Fitting a minibinder to arsenate reductase

This site asks a binder to cover greasy leucine, isoleucine and proline side chains while accommodating the charged residues and backbone groups among them. Burying nonpolar surface is generally favorable, but burying a polar group without a partner has a cost. The target is an arsenate reductase from an unclassified Candidatus Omnitrophota bacterium, and the sequence may represent one domain of it.

Target sequence: MEKITIYQKPTCTTCKEVYQILKETNTDFDAVDYFTDPIPKAKLRELIQKLGLPVEELIRKKDQLFGDLRLGEKKLTEGQWLDLLAIYPDLLVRPIVEKGDKAIVARPARKIREFLMPAVSTEIPESGATHNLPAGQAGAQSATDGLIVDR

Starting minibinder, 94 residues: DEEIIEEALEVLYEILSEGEKKEDKKRLRKLLKRLRRRFGVKFDFDVDDEDEESLFRAILFAYRFIGYYYFRSGNEEKFSKVKSLFDSKVRRRR

Predicted structure:
Amino acid sequence: MEKITIYQKPTCTTCKEVYQILKETNTDFDAVDYFTDPIPKAKLRELIQKLGLPVEELIRKKDQLFGDLRLGEKKLTEGQWLDLLAIYPDLLVRPIVEKGDKAIVARPARKIREFLMPAVSTEIPESGATHNLPAGQAGAQSATDGLIVDR
Amino acid sequence: DEEIIEEALEVLYEILSEGEKKEDKKRLRKLLKRLRRRFGVKFDFDVDDEDEESLFRAILFAYRFIGYYYFRSGNEEKFSKVKSLFDSKVRRRR
């Protein structure tokens, strides 16, 4: 059985919703509060590969720290982005749910329901159905979850 | 003011290099309160709470703030020191 892990900030509304869905569906999962248990750089690199997204898509650009560090004015390497994400968890999109060799940004929370469903075919569709469907919602508001904390 | 940030980095380095002692908790709390007064930062934890989880949150906050200062000021050398210390000392799950 594939291990399921949610990487979350517990006070985040979307994270709470996904957590509740995992509980309601009797899903066996581990929850990581990555604000108090930082994700190592190597694990972040692994998550990026499973997500199939460039690291820049994992940055919460509406977060105040993004502006304070003037990150929009900088050309950072993937390694430099990962260093920042490992130290500054508020910059990372949340929640991220990992299942086996795949992951999603579960935003909106209901996306987790399809992600949890067993594959119907043995062929692995790489067409990126999970990659494309939520991208439109990664707009200014959903990326900021800052409504919940420190604003 | 670079002086208080440099002192903060040295205090954190000592705390993490020599293990966490009771006196280190008091030094860290004093440091955090000075940073709050000097820079107007806000804490999402009780700085006076003495349990281990609050101490670890305080250490994380201090590292993140010191790193923020050096990164924003363009001090790549000092930011690299913060990153290295964070990678080697601050992670609990590695």

All structures and effects on binding here are computed by a model, and none is measured.

The starting binder meets the target through R57, L60, R64, Y68 and F71 on its third helix, and K83 and F86 on its fourth. Each round makes one mutation in the current lead, the best design so far, and compares the variant with that lead.

Round 1 changes L to Y at position 60 of the binder, where leucine rests against the target's T36 and P38. In the model, does this tighten or loosen the complex?

Result: It loosens the modelled complex greatly. The variant has no dependable placement on the target. Tyrosine may be too long and rigid for the space beside this target loop.

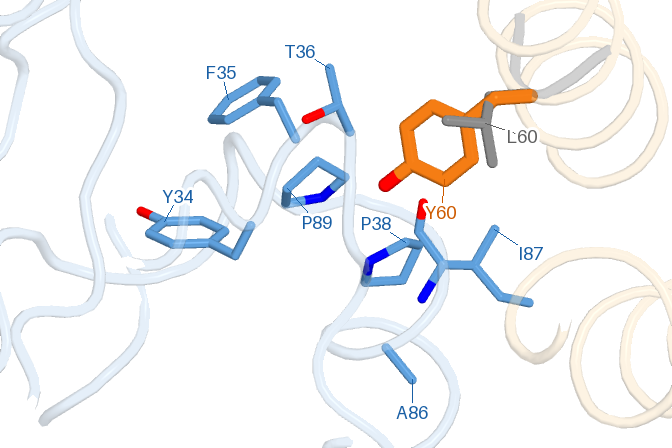
L to Y at position 60 is overlaid on the lead's pose near target T36 and P38, with the old side chain gray, the new one orange and target residues blue. In every panel, a dashed line is a polar contact in that particular model; only those that persist from model to model count as bonds in the text.

Round 2 changes R to L at position 94, the binder's last residue, which has no steady contact with the target. Does predicted binding go up, go down or stay flat?

Result: Down, by a large margin. The model cannot settle on a bound arrangement. No lost contact explains this, though an exposed chain end may be a poor place for a greasy side chain.

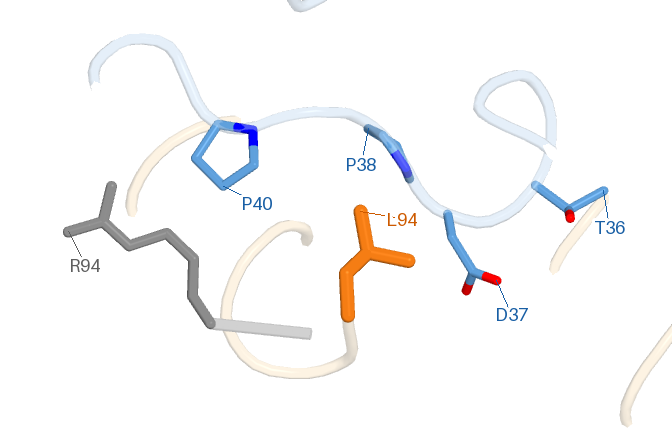
R to L at position 94 is overlaid on the lead's pose near target T36, D37, P38 and P40.

Round 3 changes the same free arginine, R to I at position 94. Would this make a poorer predicted binder?

Result: Yes, a poorer one. The docking is again uncertain. Two differently shaped hydrocarbon side chains both set the design back, which suggests that their shared nonpolar character matters.

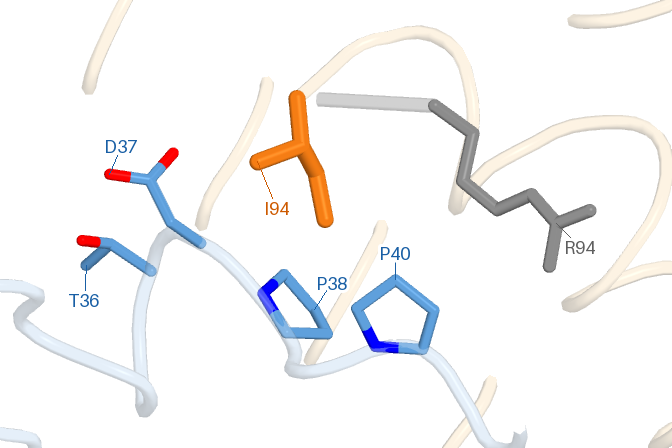
R to I at position 94 is overlaid on the lead's pose near target T36, D37, P38 and P40.

Round 4 changes R to L at position 72, on the third helix, where arginine grazes the target's D68 and L69. Is predicted binding worse or better?

Result: Worse. No reliable complex emerges. The mutation removes a positive charge near the acidic D68, which may matter, but such slight contacts leave the cause unclear.

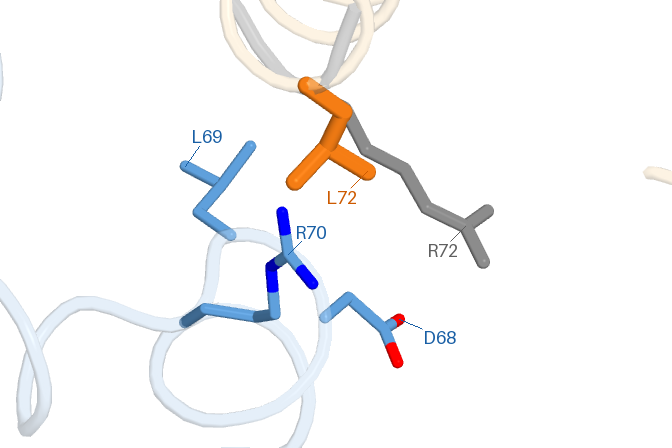
R to L at position 72 is overlaid on the lead's pose near target D68, L69 and R70.

Round 5 changes F to I at position 86, on the fourth helix, where the ring lies against the target's P38, A86 and I87. How would this change modelled engagement with the target?

Result: It weakens predicted engagement sharply. The binder's position becomes uncertain. Isoleucine is also nonpolar, but it probably cannot span these residues as a broad ring does.

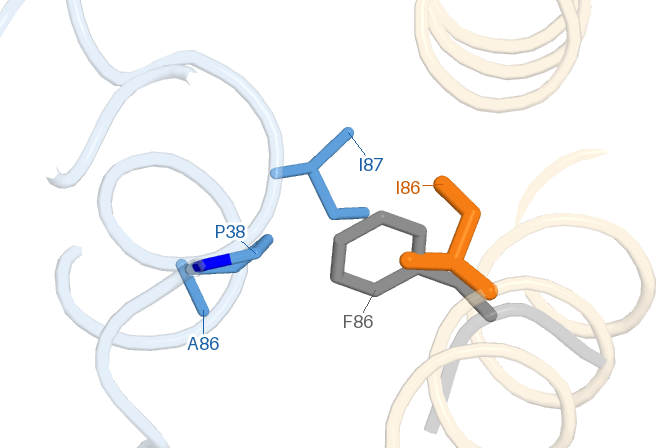
F to I at position 86 is overlaid on the lead's pose near target P38, A86 and I87.

Round 6 changes R to I at position 64, on the third helix. This arginine hydrogen bonds to the backbone of the target's F35 and I87 and lies along I87, Y88 and P89, while its own backbone bonds to Y88. Does the modelled complex tighten or loosen?

Result: It loosens greatly. The model finds no convincing fit. Isoleucine lacks arginine's reach and hydrogen bond donors, so the target's backbone carbonyls probably lose their partner.

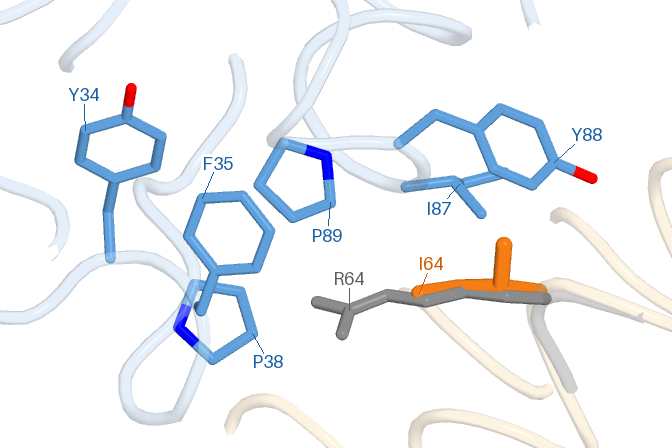
R to I at position 64 is overlaid on the lead's pose near target F35, I87, Y88 and P89.

Round 7 changes G to L at position 67, on the third helix, where glycine just brushes the target's Y88. Is predicted binding up, down or flat?

Result: Far down. The variant cannot be placed with confidence. Glycine's lack of a side chain may be what lets the helix approach Y88, and leucine would crowd that space.

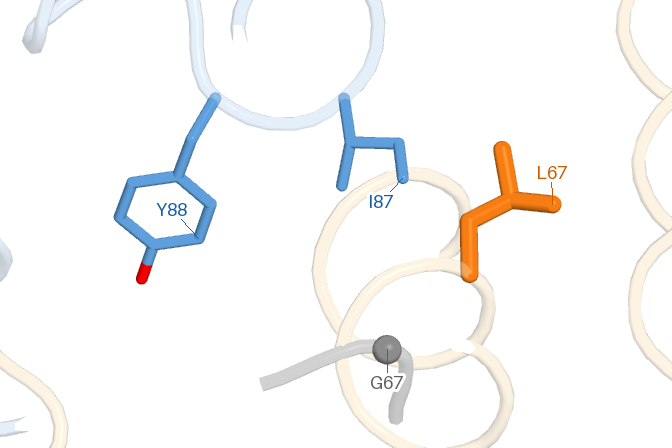
G to L at position 67 is shown with target I87 and Y88.

Round 8 changes Y to K at position 68 of the binder. Tyrosine touches the target's L65, D68 and L69, and its backbone hydrogen bonds to target Y88. Would the variant be a poorer binder in the model?

Result: No, a better one is predicted, and it becomes the current lead. Lysine keeps the contacts with L65 and L69 and the backbone bond, but has no steady contact with D68. Its carbon chain can cover the leucines, and its positive tip may suit the nearby aspartate even without direct pairing.

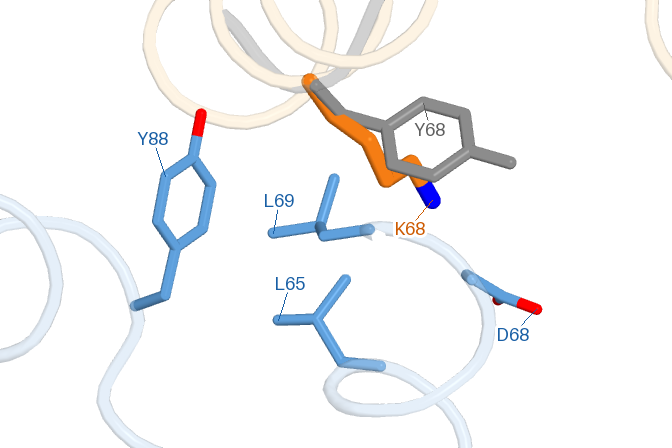
Y to K at position 68 is shown with target L65, D68, L69 and Y88.

Round 9 changes R to F at position 64, replacing the arginine that bonds to the target's F35 and I87 backbone. Is computed binding worse or better?

Result: Much worse. No trustworthy bound structure results. A ring offers surface for the target's Y88 and P89 but no hydrogen bond donors, so bulk alone appears insufficient.

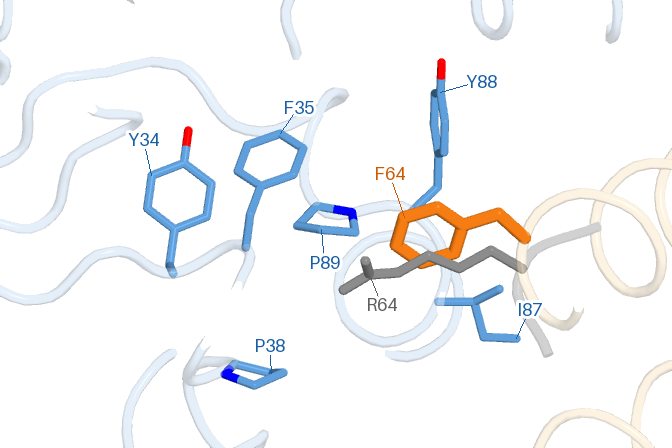
R to F at position 64 is shown with target F35, I87, Y88 and P89.

Round 10 changes R to E at position 64, putting an acid in place of that same backbone-bonding arginine. How would modelled engagement change?

Result: It weakens severely in the prediction. The binding geometry is left unresolved. Glutamate is polar, but it accepts hydrogen bonds, as the target's carbonyls do. All three replacements lack side-chain donors, their likely common problem.

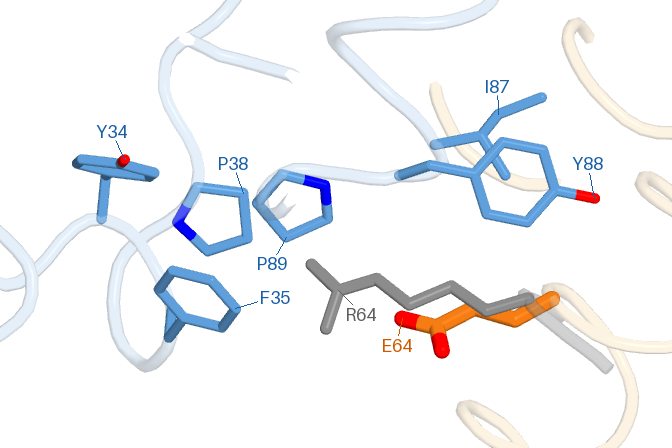
R to E at position 64 is shown with target F35, I87, Y88 and P89.

Round 11 changes F to V at position 71, on the third helix, where the ring nestles among the target's L69, L71, K74 and L84. In the model, does the complex tighten or loosen?

Result: It loosens greatly. The modelled binder has no clear seat on the target. Valine is probably too short to fill this largely nonpolar patch.

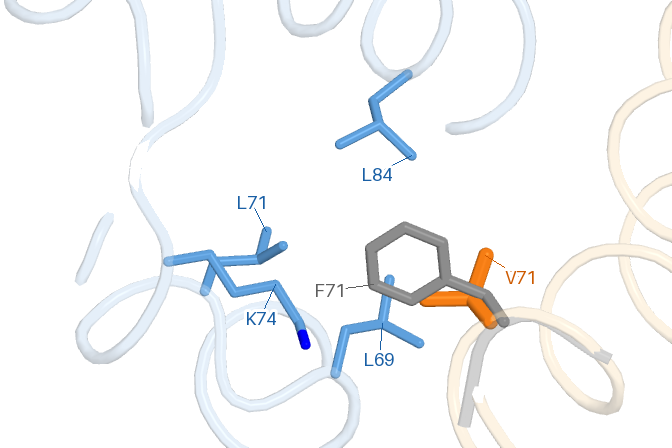
F to V at position 71 is overlaid on the lead's pose near target L69, L71, K74 and L84.

Round 12 changes L to Y at position 60, now in the lead carrying K68. Leucine still contacts the target's T36 and P38. Does predicted binding go up, go down or stay flat?

Result: Down, steeply. The placement is once more unreliable. The same outcome in two backgrounds supports the idea that tyrosine fits this spot poorly.

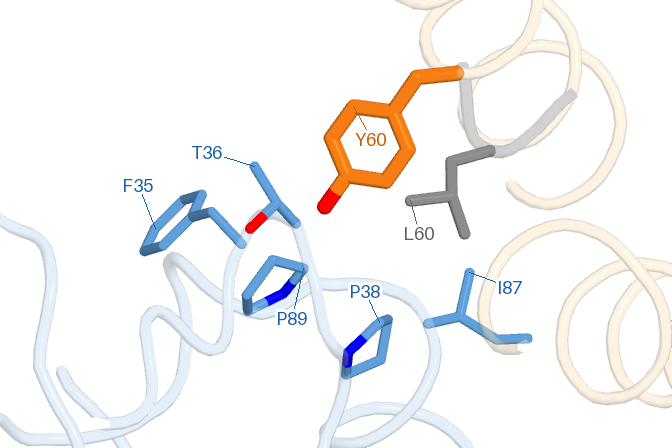
L to Y at position 60 is shown with target F35, T36, P38, I87 and P89.

Round 13 changes R to D at position 72, where arginine now leans on the target's L69. Would this make a poorer predicted binder?

Result: Yes, a far poorer one. The model gives no firm docking. Aspartate offers little nonpolar surface to L69, and its charge may be repelled by the target's D68.

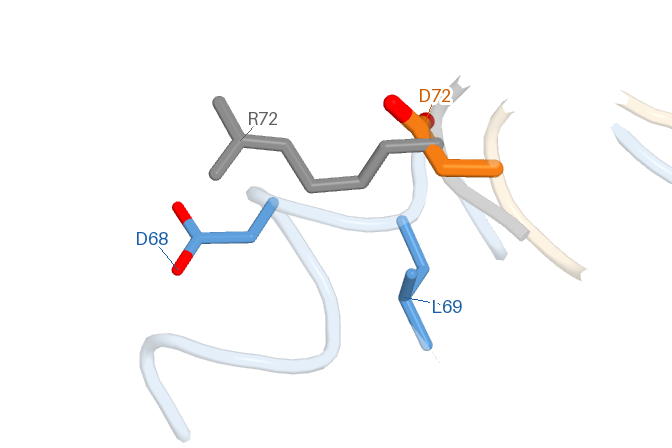
R to D at position 72 is shown with target D68 and L69.

Round 14 changes R to Q at position 94, the terminal arginine with no lasting target contact. Is predicted binding worse or better?

Result: Better, and this becomes the current lead, carrying K68 and Q94. Glutamine only skims the target's P40, but binder F79 gains contact with target L84, and binder V90 with target P38. A neutral polar end may let the fourth helix settle closer. Leucine and isoleucine also removed the charge, in the earlier background, so charge loss alone is an unlikely explanation.

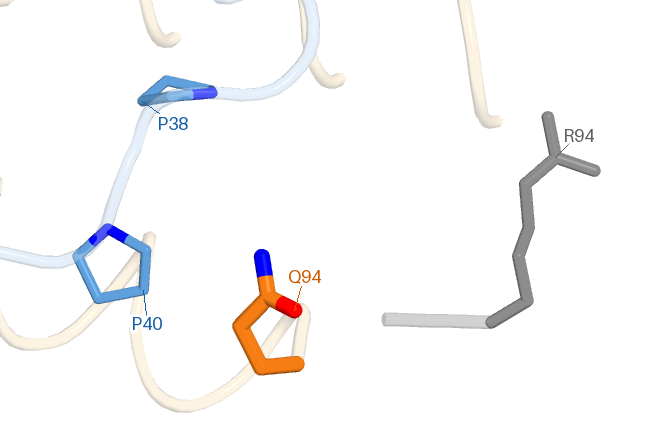
R to Q at position 94 is shown near target P38 and P40, with the previous binder overlaid on the new pose.

Round 15 changes E to L at position 20, in a binder loop that makes no steady target contact. How would this change modelled engagement?

Result: It weakens predicted engagement. Leucine finds no steady partner either. Elsewhere, binder R92 gains a hydrogen bond to the target's T36 backbone, while binder K83 loses contact with target I87 and binder V90 with target P38. The lost packing may outweigh the new bond, but the contacts do not explain how position 20 causes the shift.

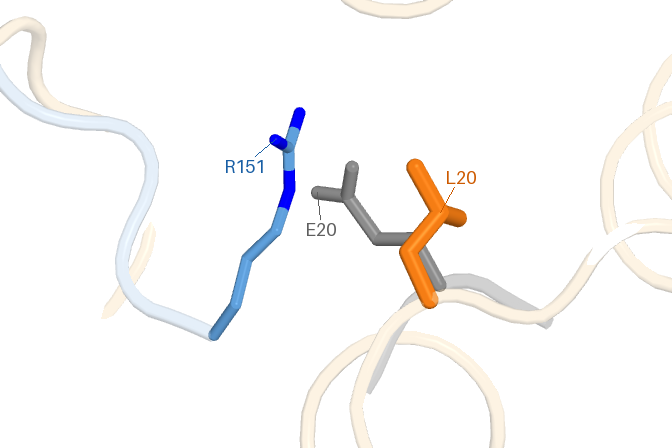
E to L at position 20 is shown with target R151, with the previous binder overlaid on the new pose.

Round 16 changes F to H at position 71, replacing the ring that sits among the target's L69, L71, K74 and L84. Does the modelled complex tighten or loosen?

Result: It loosens greatly. No well-defined complex is predicted. Histidine keeps a ring but is smaller and more polar. Taken with valine, this suggests that the patch needs both size and nonpolar character.

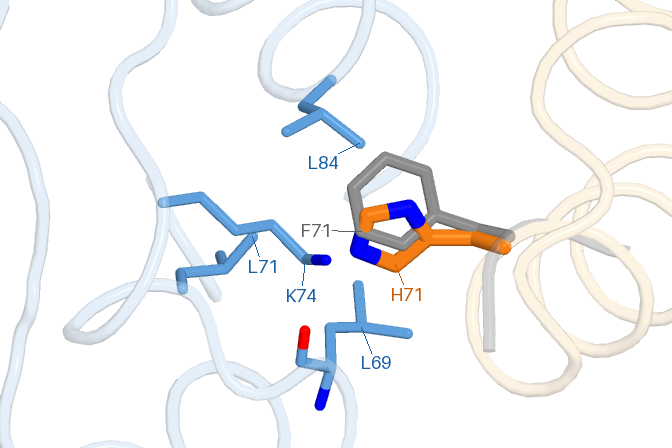
F to H at position 71 is overlaid on the lead's pose near target L69, L71, K74 and L84.

Round 17 changes R to L at position 72, this time alongside K68 and Q94. The arginine rests on the target's L69. Is predicted binding up, down or flat?

Result: Up, and the variant becomes the current lead. Leucine keeps the contact with L69, a natural nonpolar pairing. The same mutation lowered predicted binding in round 4, so its effect depends on the background. Perhaps K68 now supplies the positive charge near the target's D68, freeing position 72 to be nonpolar, but no variant separates its influence from that of Q94.

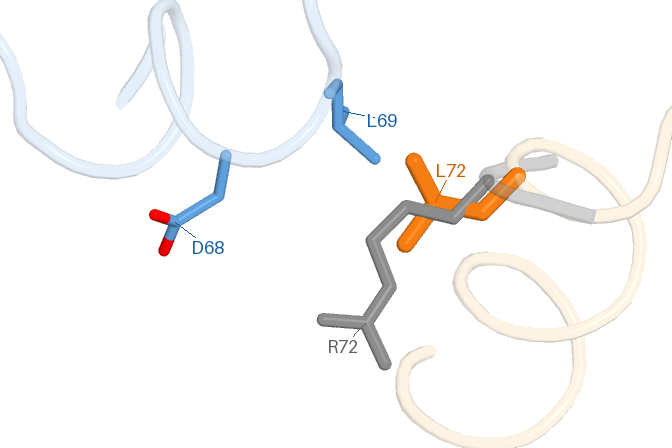
R to L at position 72 is shown with target D68 and L69.

This last lead is the best design overall, with Y to K at position 68, R to L at position 72 and R to Q at position 94. Its predicted binding is far better than the starting design's, and its interface is modelled with confidence.

Final sequence: DEEIIEEALEVLYEILSEGEKKEDKKRLRKLLKRLRRRFGVKFDFDVDDEDEESLFRAILFAYRFIGKYYFLSGNEEKFSKVKSLFDSKVRRRQ

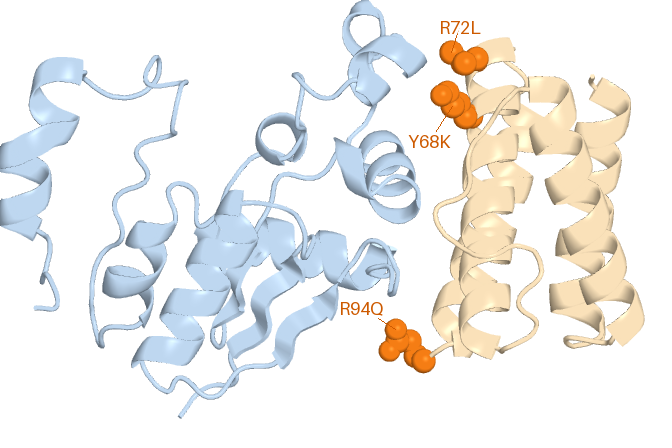
The whole final complex is shown with the target pale blue, the binder pale orange and the side chains that differ from the start as orange spheres.

The predictions favor a binder that covers two nonpolar regions of this target and anchors between them. Around the target's P38, they favor leucine at binder position 60 and phenylalanine at 86, joined in the final model by binder F56 and V90. Around the target's L69, L71 and L84, they favor a large nonpolar ring at binder position 71, with leucine at 72 once K68 and Q94 are present.

The central anchor is arginine at binder position 64, donating hydrogen bonds to the target's F35 and I87 backbone, with glycine at 67 leaving room for the target's Y88. Lysines suit the acidic edges: in the final model, binder K68 forms a salt bridge with target D68, and binder K83 with target D83. At the binder's tail, neutral, polar glutamine is preferred.

The predictions argue against removing the donors at binder position 64, adding bulk at 60 or 67, shrinking the rings at 71 or 86, placing an acid at 72, and putting greasy side chains at 20 or 94, where they have no evident partner.